# Fitting a nanobody to an OTU domain surface

How do you cover hydrophobic side chains when they sit among exposed backbone groups that still need hydrogen-bond partners? That is the problem at this site on an OTU domain-containing protein from Macrosiphini, where helices and loops put both kinds of chemistry side by side. The binder is a nanobody. All structures and binding effects here are computed predictions, with no experiments behind them.

Target sequence: MPKKSKPLTTPKKLIDVLGDGNCWYRCISLWINGSEEHHELVRLKLYQFFMTDNRVRAYVGDIDSYLDINPLNVIGTWATDVEIFATALMLNTNIYIYSDYHKSWQLFGKNGNYKDGVRVNENCLYMCHINRNHYSVVADVNDK

Starting nanobody: EVQLVESGGGLVQAGGSLRLSCVASGITIGNRRMAWYRQPPGNERDWVATIVGDTTFYADSVKGRFTVSRDNAKNTLYLQMNSLEPEDTATYYCWDANNGIWGQGTLVTVSS

Predicted structure:
């Protein structure tokens, strides 16, 4: 019989990062090594992955046109759902994002899949998207 | 019981190489986020390298000289350290990020 995941409840404790255009990469840096200070390394690594991964190219289509509008290699450029999609692939890790606007969890899957309303309790990256402009790492969720 | 046990440290001359091992028990390393940290004598613990999935990240001070890898069949994390310098002298710790578990550490001493 397939095992059922426990539901994710709302975020309780967040670990915040500097609220600049690098916050996505700061959150990933924090998750990777316990410090947001290596965010430029994360951005560079994602850029290199973006330019070489066939799944990202399939998702985006014209990479050069995308980067003209969204130059992810430039410090301060905000991450979009495209960068989140690519991050999940690069890290081979599911990324769950709670939107405080939608009041729901969203999955960016390690295989490039997307899901809304997922009930999961697994050892992976949990994030909170605040005011549609900022990301923080979720360290804990509320009890039922 | 989750345990991480480091080994492979020792005394080595500058320019030399060592491979550190971290054997895990109580968990399966798999694609987990695992890391190496080091604590130089009298200093704070510094990040060295992280592996998550097939992706690796390195501190600037070790990039190009150190390689993190894992062998899931042996449930072991590795740190290959090449071109060692006296500044690499430290106790090296294996870290399981998901459980917040540290190993006991293995001492690396690089002599000039």
């Amino acid at each position: 019989m397939p095992k059922k995941s426990k539901p994710l409840t709302t975020p309780k404790k967040l670990i915040d990062v500097l609220g600049d255009g690098n916050c996505w990469y700061r959150c990933i840096s924090l998750w990777i090594n316990g410090s947001e200070e290596h965010h430029e390394l994360v951005r560079l690594k994602l850029y290199q992955f973006f330019m070489t991964d066939n799944r990202v190219r399939a998702y985006v289509g014209d990479i050069d046109s995308y980067l003209d509008i969204n130059p992810l290699n430039v410090i301060g450029t905000w991450a979009t759902d495209v960068e989140i999609f690519a991050t999940a692939l690069m890290l081979n890790t599911n990324i769950y994002i709670y939107s405080d606007y939608h009041k729901s969890w969203q999955l960016f899957g390690k295989n490039g899949n997307y899901k809304d309303g997922v009930r999961v309790n697994e050892n992976c990256l949990y994030m909170c998207h605040i005011n549609r402009n900022h990301y923080s790492v979720v360290a804990d969720v509320n009890d039922k | 019981e989750v345990q991480l046990v480091e080994s492979g440290g020792g005394l080595v001359q500058a320019g030399g190489s060592l491979r550190l091992s971290c054997v895990a028990s109580g968990i399966t390393i798999g694609n987990r986020r695992m890391a190496w940290y080091r604590q130089p004598p009298g200093n704070e613990r510094d990040w060295v390298a992280t592996i998550v999935g097939d992706t690796t990240f390195y501190a600037d001070s070790v990039k190009g000289r150190f390689t993190v890898s894992r062998d899931n069949a042996k449930n072991t994390l590795y740190l290959q350290m090449n071109s060692l310098e006296p500044e690499d002298t430290a106790t090296y710790y294996c870290w399981d990020a998901n459980n917040g578990i540290w190993g006991q550490g293995t001492l690396v001493t690089v002599s000039s």

Numbering is sequential along each chain and follows no antibody scheme. At the start, the binder's CDR2 lies across target helix residues including I32, L41, K45 and L91. Its framework meets the region around target N33, CDR1 touches target W31, and CDR3 reaches target N123.

Each design is built on and compared with the reference, meaning the best design so far. Changes carry forward only when their design becomes the reference.

## The CDRs around the target helices

The T55W+T56D variant is predicted to lose much of its affinity. In the starting CDR2, T55 rests against target K45 and hydrogen-bonds to the target M90 backbone, while the backbone of binder T56 bonds to that lysine. The variant has no reliable pose, so I cannot separate the effects of added bulk and added charge.

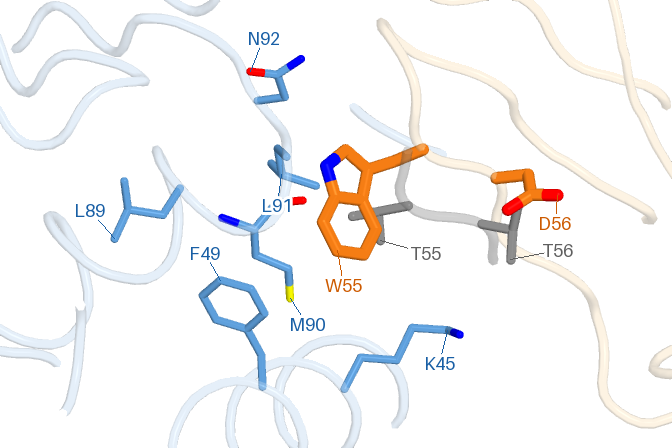
T55W+T56D near target K45, M90 and L91, with old side chains gray, new ones orange and target residues blue. Dashes in these pictures mark polar contacts in a single prediction; only those that persist from model to model count as bonds in the text.

Next is R33L+Y58H+W95Y+N98Q: a predicted improvement, and the new reference. In CDR1, L33 trades arginine's packing and backbone bond at target W31 for a nonpolar contact with target I32. In CDR3, the longer Q98 stays against target N123 and adds a bond to the target C124 backbone. Either could explain the gain. Binder position 58 only grazes the target, and 95 makes no consistent contact.

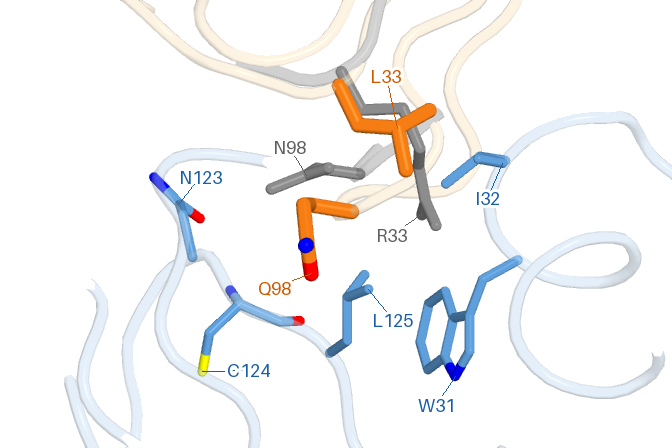
N98Q and R33L with target W31, I32, N123 and C124.

F57M+N99K on this target: probable impairment, and a large one. Binder F57, in CDR2, sits among target I32, L41, V42, K45 and L91, whereas N99 in CDR3 has no steady partner. The variant cannot be placed with confidence. I suspect flexible methionine replaces the broad ring poorly, though the lysine may contribute.

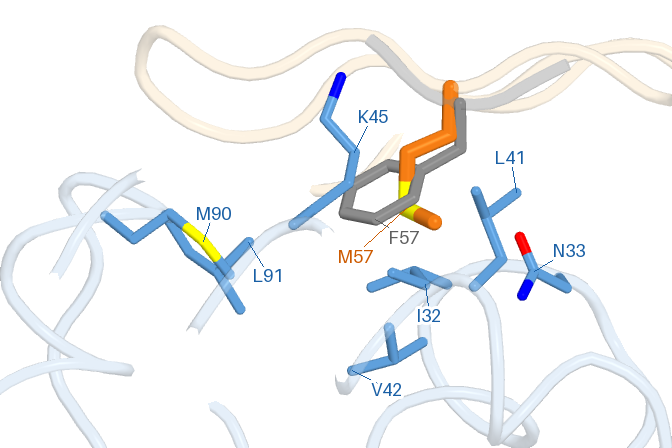
F57M among target I32, L41, V42, K45 and L91.

The binder is altered by T50S+V52L, and its predicted grip loosens. Within CDR2, S50 keeps threonine's packing and backbone bond at target I32, and L52 adds target T93 to its contact with target L91. The contacts do not explain this loss.

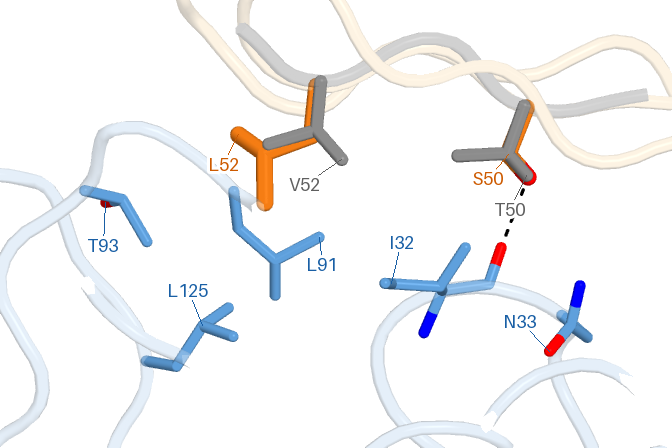
V52L and T50S beside target I32, L91 and T93.

The T55V+A97V variant is expected to gain a great deal of affinity, and it becomes the reference. Binder V55 gives up threonine's hydrogen bond and lies against target K45 and M90, whose long side chains plausibly suit a methyl better than a hydroxyl. In CDR3, V97 only brushes target W31, as alanine did.

The pose also shifts. The binder N31 backbone now bonds to target N92, and framework W47 bonds to the target I32 backbone. The benefit may come from this reseating, and neither change can take sole credit.

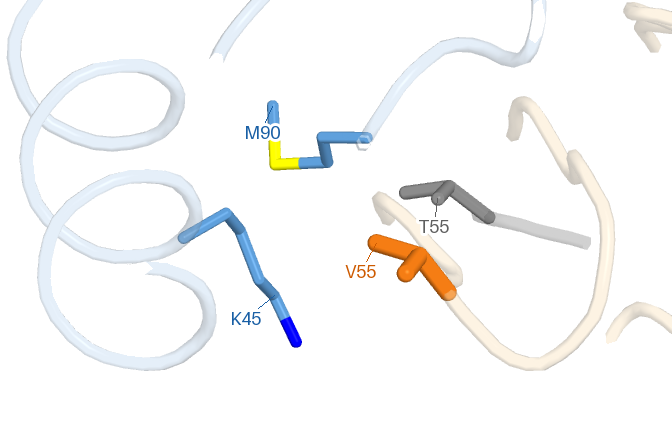
T55V next to target K45 and M90.

## CDR1 and its neighbors

For L33E+V52I+N99Q, the prediction is a steep regression. In the reference, binder L33 covers target I32 and L91, binder V52 also meets that leucine, and binder N99 bonds to target N123. No dependable pose emerges for the variant. Burying a carboxylate against hydrocarbon is costly, which makes E33 my main suspect.

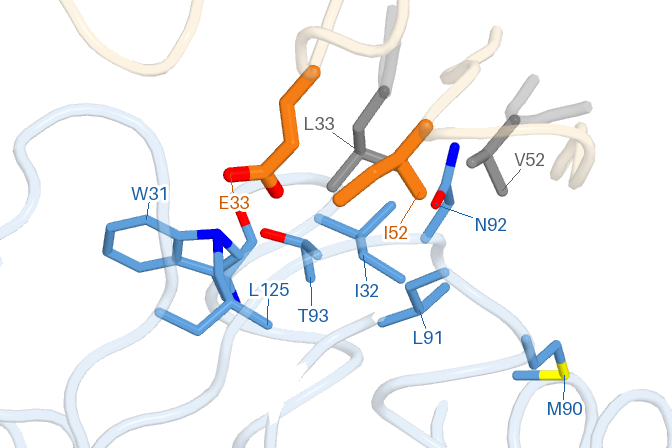
L33E and V52I near target W31, I32 and L91.

R32N+L33R+Q98S+N99D probably impairs binding severely. Binder R33 returns to target W31, abandoning target I32 and L91. The short S98 loses the bond that glutamine now makes to target T93, and binder N32 and D99 only skim target N123. Bonds to target N92 and G34 also disappear, so arginine's recovered hydrogen bond seems poor compensation.

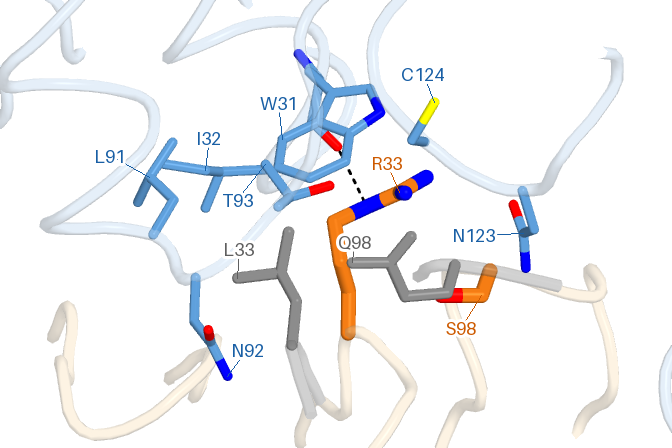
L33R and Q98S with target W31, I32, L91 and T93.

With N31Y+T50N+F57L, the modelled grip is greatly loosened. In the reference, the binder N31 backbone bonds to target N92, binder T50 bonds to the target I32 backbone, and binder F57 covers the helical patch. Losing the ring is a plausible cause, but without a trustworthy pose it remains a guess.

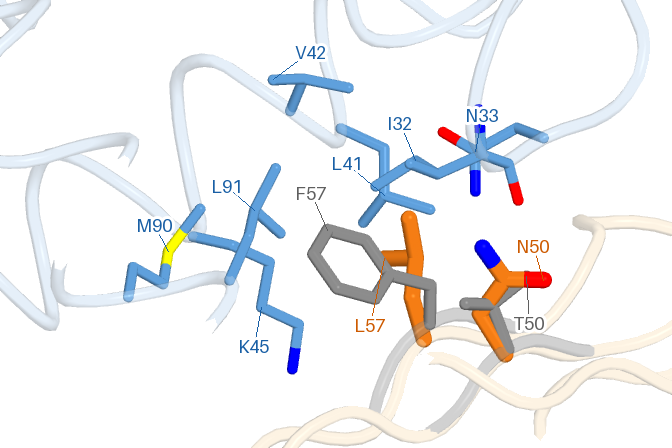
F57L and T50N laid onto the earlier design's pose, near target I32, N33, L41 and K45.

The L33R+D54G+V97A+Q98N variant is predicted to bind far more weakly. Apart from G54, which hardly reaches target M90, these changes restore starting residues, and the pose shifts to recover starting contacts. Binder R33 sits on target W31, and N98 leaves target T93 for N123. Binder V55 is still present, so it apparently cannot hold the newer arrangement through these changes.

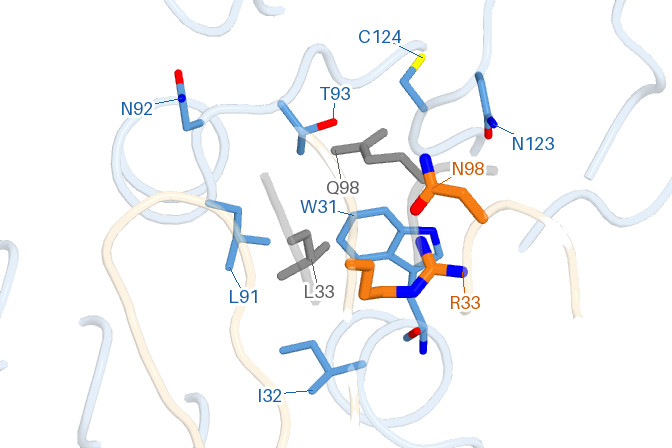
Q98N and L33R with target W31, I32, T93 and N123.

## CDR3 and the target loops

N31P+N99S+G100T comes out as a computed improvement and becomes the reference. Binder P31 keeps the backbone bond to target N92, and its ring may stiffen CDR1. S99 loses the bond to target N123, but T100 gives CDR3 a side chain that reaches target M1, and binder V97 settles against target W31. The extra packing may outweigh the lost bond.

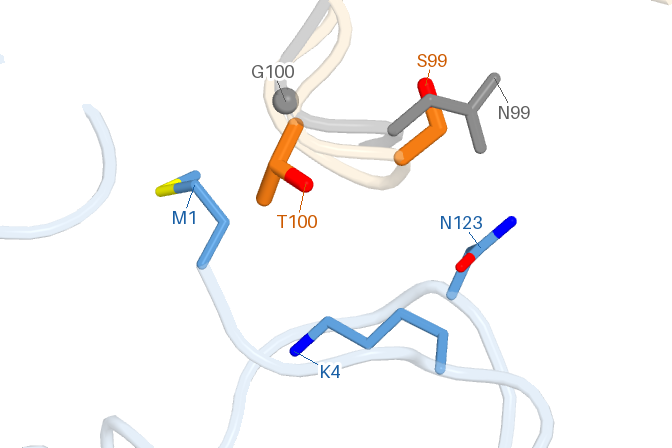
N99S and G100T near target M1, K4 and N123.

Q98L+S99H on this target: a probable wash, so the reference stays. Binder L98 cannot hydrogen-bond to target T93 as glutamine does, but it lies along target T93, N123, C124 and L125. Binder H99 also leans on N123. This suggests that packing can stand in for the polar bond if position 98 reaches far enough across the surface.

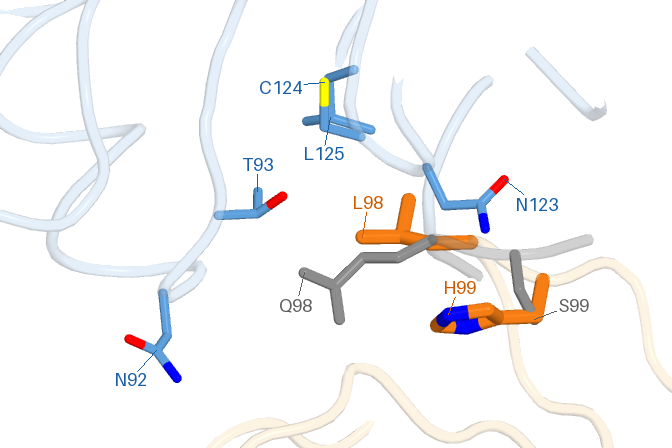
Q98L and S99H beside target T93, N123, C124 and L125.

Altering the binder by Q98D+T100D loosens its predicted grip sharply. D98 loses the bond to target T93 and keeps only glancing contacts, while D100 lets go of target M1. Aspartate is short and costly to strip of water, and neither one gains a salt bridge that might repay that cost.

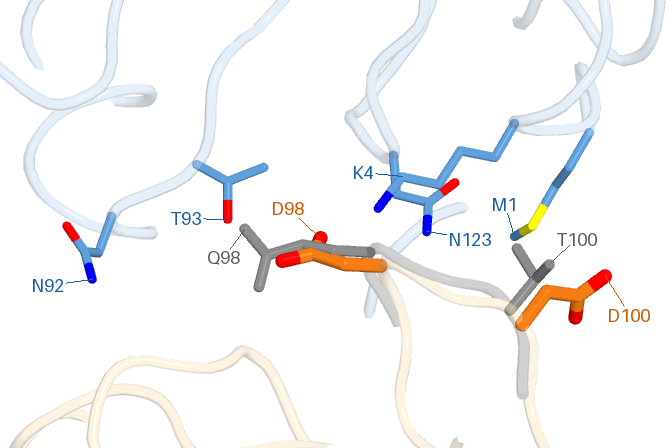
Q98D and T100D near target M1, K4, T93 and N123.

## The helical patch under CDR2

The F57W+Q98S variant is expected to lose affinity heavily, and its pose is unresolved. Tryptophan may be too large for phenylalanine's place among target I32, L41, K45 and L91. However, serine also removes the glutamine that bonds to target T93, so this is no clean test of ring size.

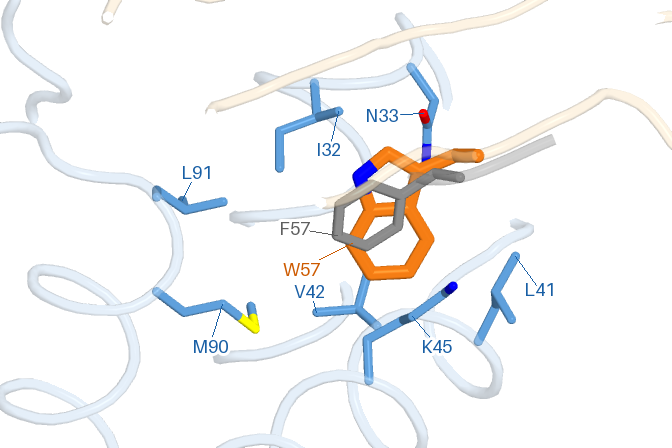
F57W among target I32, L41, K45 and L91.

Next is V55F+F57L+S99T: a major predicted regression. Binder L57 retains target L41 and K45 but loses target I32 and L91. Binder F55 spreads over target K45, M90 and L91, and T99 has no stable contact. My reading is that added bulk at 55 does not make up for thinner coverage at 57.

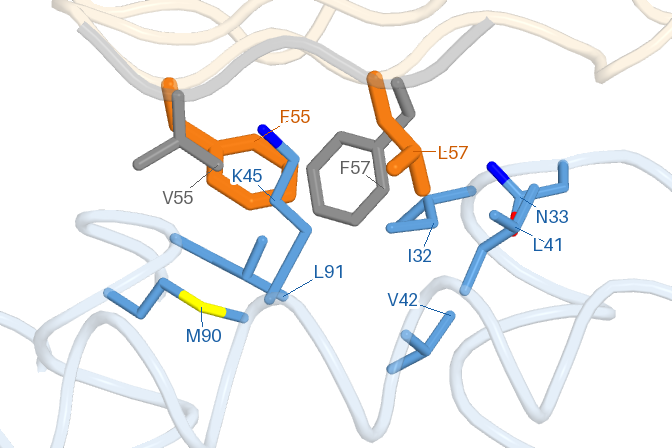
F57L and V55F with target I32, L41, K45, M90 and L91.

## Where CDR1 and CDR3 meet target N92 and T93

V97N+Q98D is a probable impairment, by a wide margin. Binder V97 covers target W31 and I32, whereas polar N97 scarcely meets the tryptophan. Binder D98 keeps target N123 but loses T93. The pose shifts, and CDR1 loses its hold on target L91 and N92, suggesting that CDR3 helps position its neighbor.

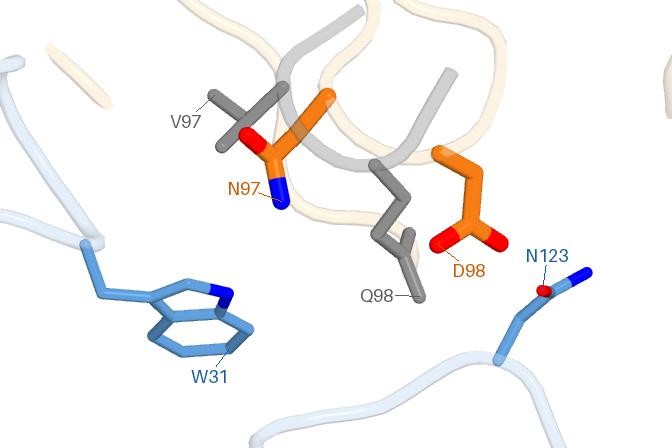
Q98D and V97N near target W31 and N123, with the old binder laid onto the new pose.

After P31N+Y95W+Q98S, the computed grip is much looser. Binder N31 lacks the backbone bond to target N92, S98 touches target N123 without reaching T93, and position 95 still has no steady contact. Since asparagine at 31 makes that backbone bond in an earlier reference, I suspect the shortening at 98 most.

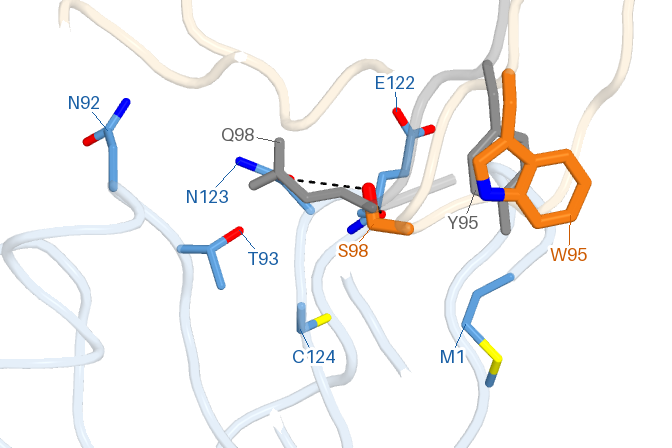
Q98S and Y95W with target N92, T93 and N123.

The P31N+V55T+V97K+Q98D variant is predicted to have far less affinity. Binder T55 regains its bond to the target M90 backbone, but K97 keeps only target W31, and the bonds to target N92, T93 and G34 vanish. Placing opposite charges side by side in CDR3 does not appear to replace the fit of valine and glutamine.

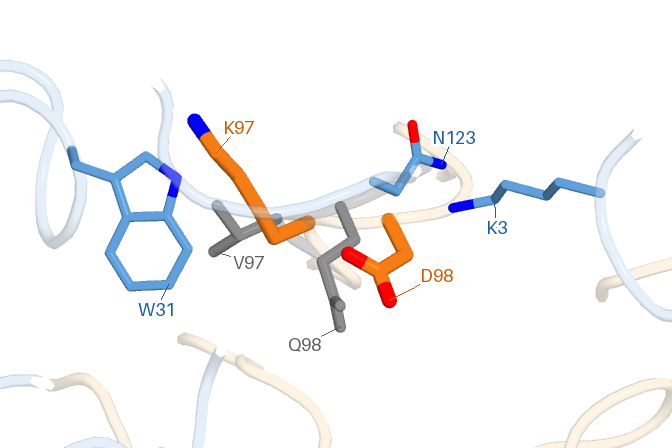
Q98D and V97K near target K3, W31 and N123, with the old binder laid onto the new pose.

## The whole interface

The best design is the reference established by N31P+N99S+G100T. Relative to the start it carries N31P+R33L+T55V+Y58H+W95Y+A97V+N98Q+N99S+G100T. It is predicted to bind far better than the starting nanobody, and its interface is modelled with confidence.

Final sequence: EVQLVESGGGLVQAGGSLRLSCVASGITIGPRLMAWYRQPPGNERDWVATIVGDVTFHADSVKGRFTVSRDNAKNTLYLQMNSLEPEDTATYYCYDVQSTIWGQGTLVTVSS

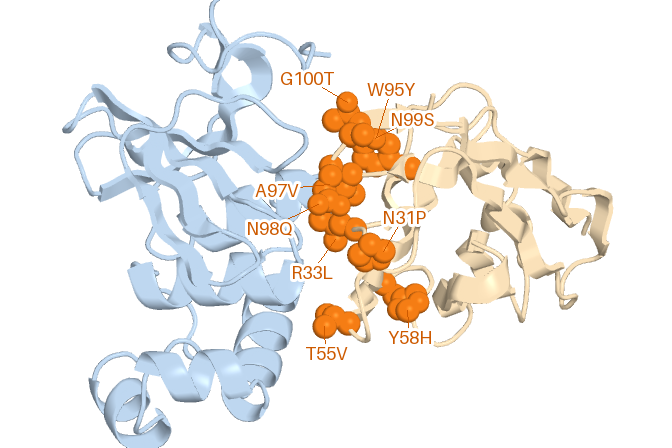
The final complex, with the target pale blue, the binder pale orange and side chains that differ from the start as orange spheres.

So what does this target want? The changes come in groups, so preferences at single positions are inferences. The predictions favor phenylalanine at binder position 57, over target I32, L41, K45 and L91, supported by modest aliphatic side chains: L33 on target I32 and L91, V52 on target L91, V55 on target M90, and V97 on target W31 and I32.

Around that core, they favor keeping the hydrogen bonds from binder Y37, W47 and T50 to the target backbone, and those from the binder backbone at 31 and 56 to target N92 and K45. Binder position 98 does best with a side chain that sits firmly on target T93: glutamine, or leucine when paired with H99. Threonine at 100 adds a contact with target M1.

The predictions disfavor designs that replace F57, put a charge at 33, make 97 polar, or shorten 98 to serine, asparagine or aspartate. They also favor preserving the overall seating above recovering any one hydrogen bond, since designs that regain a bond at 33 or 55 can still fare much worse.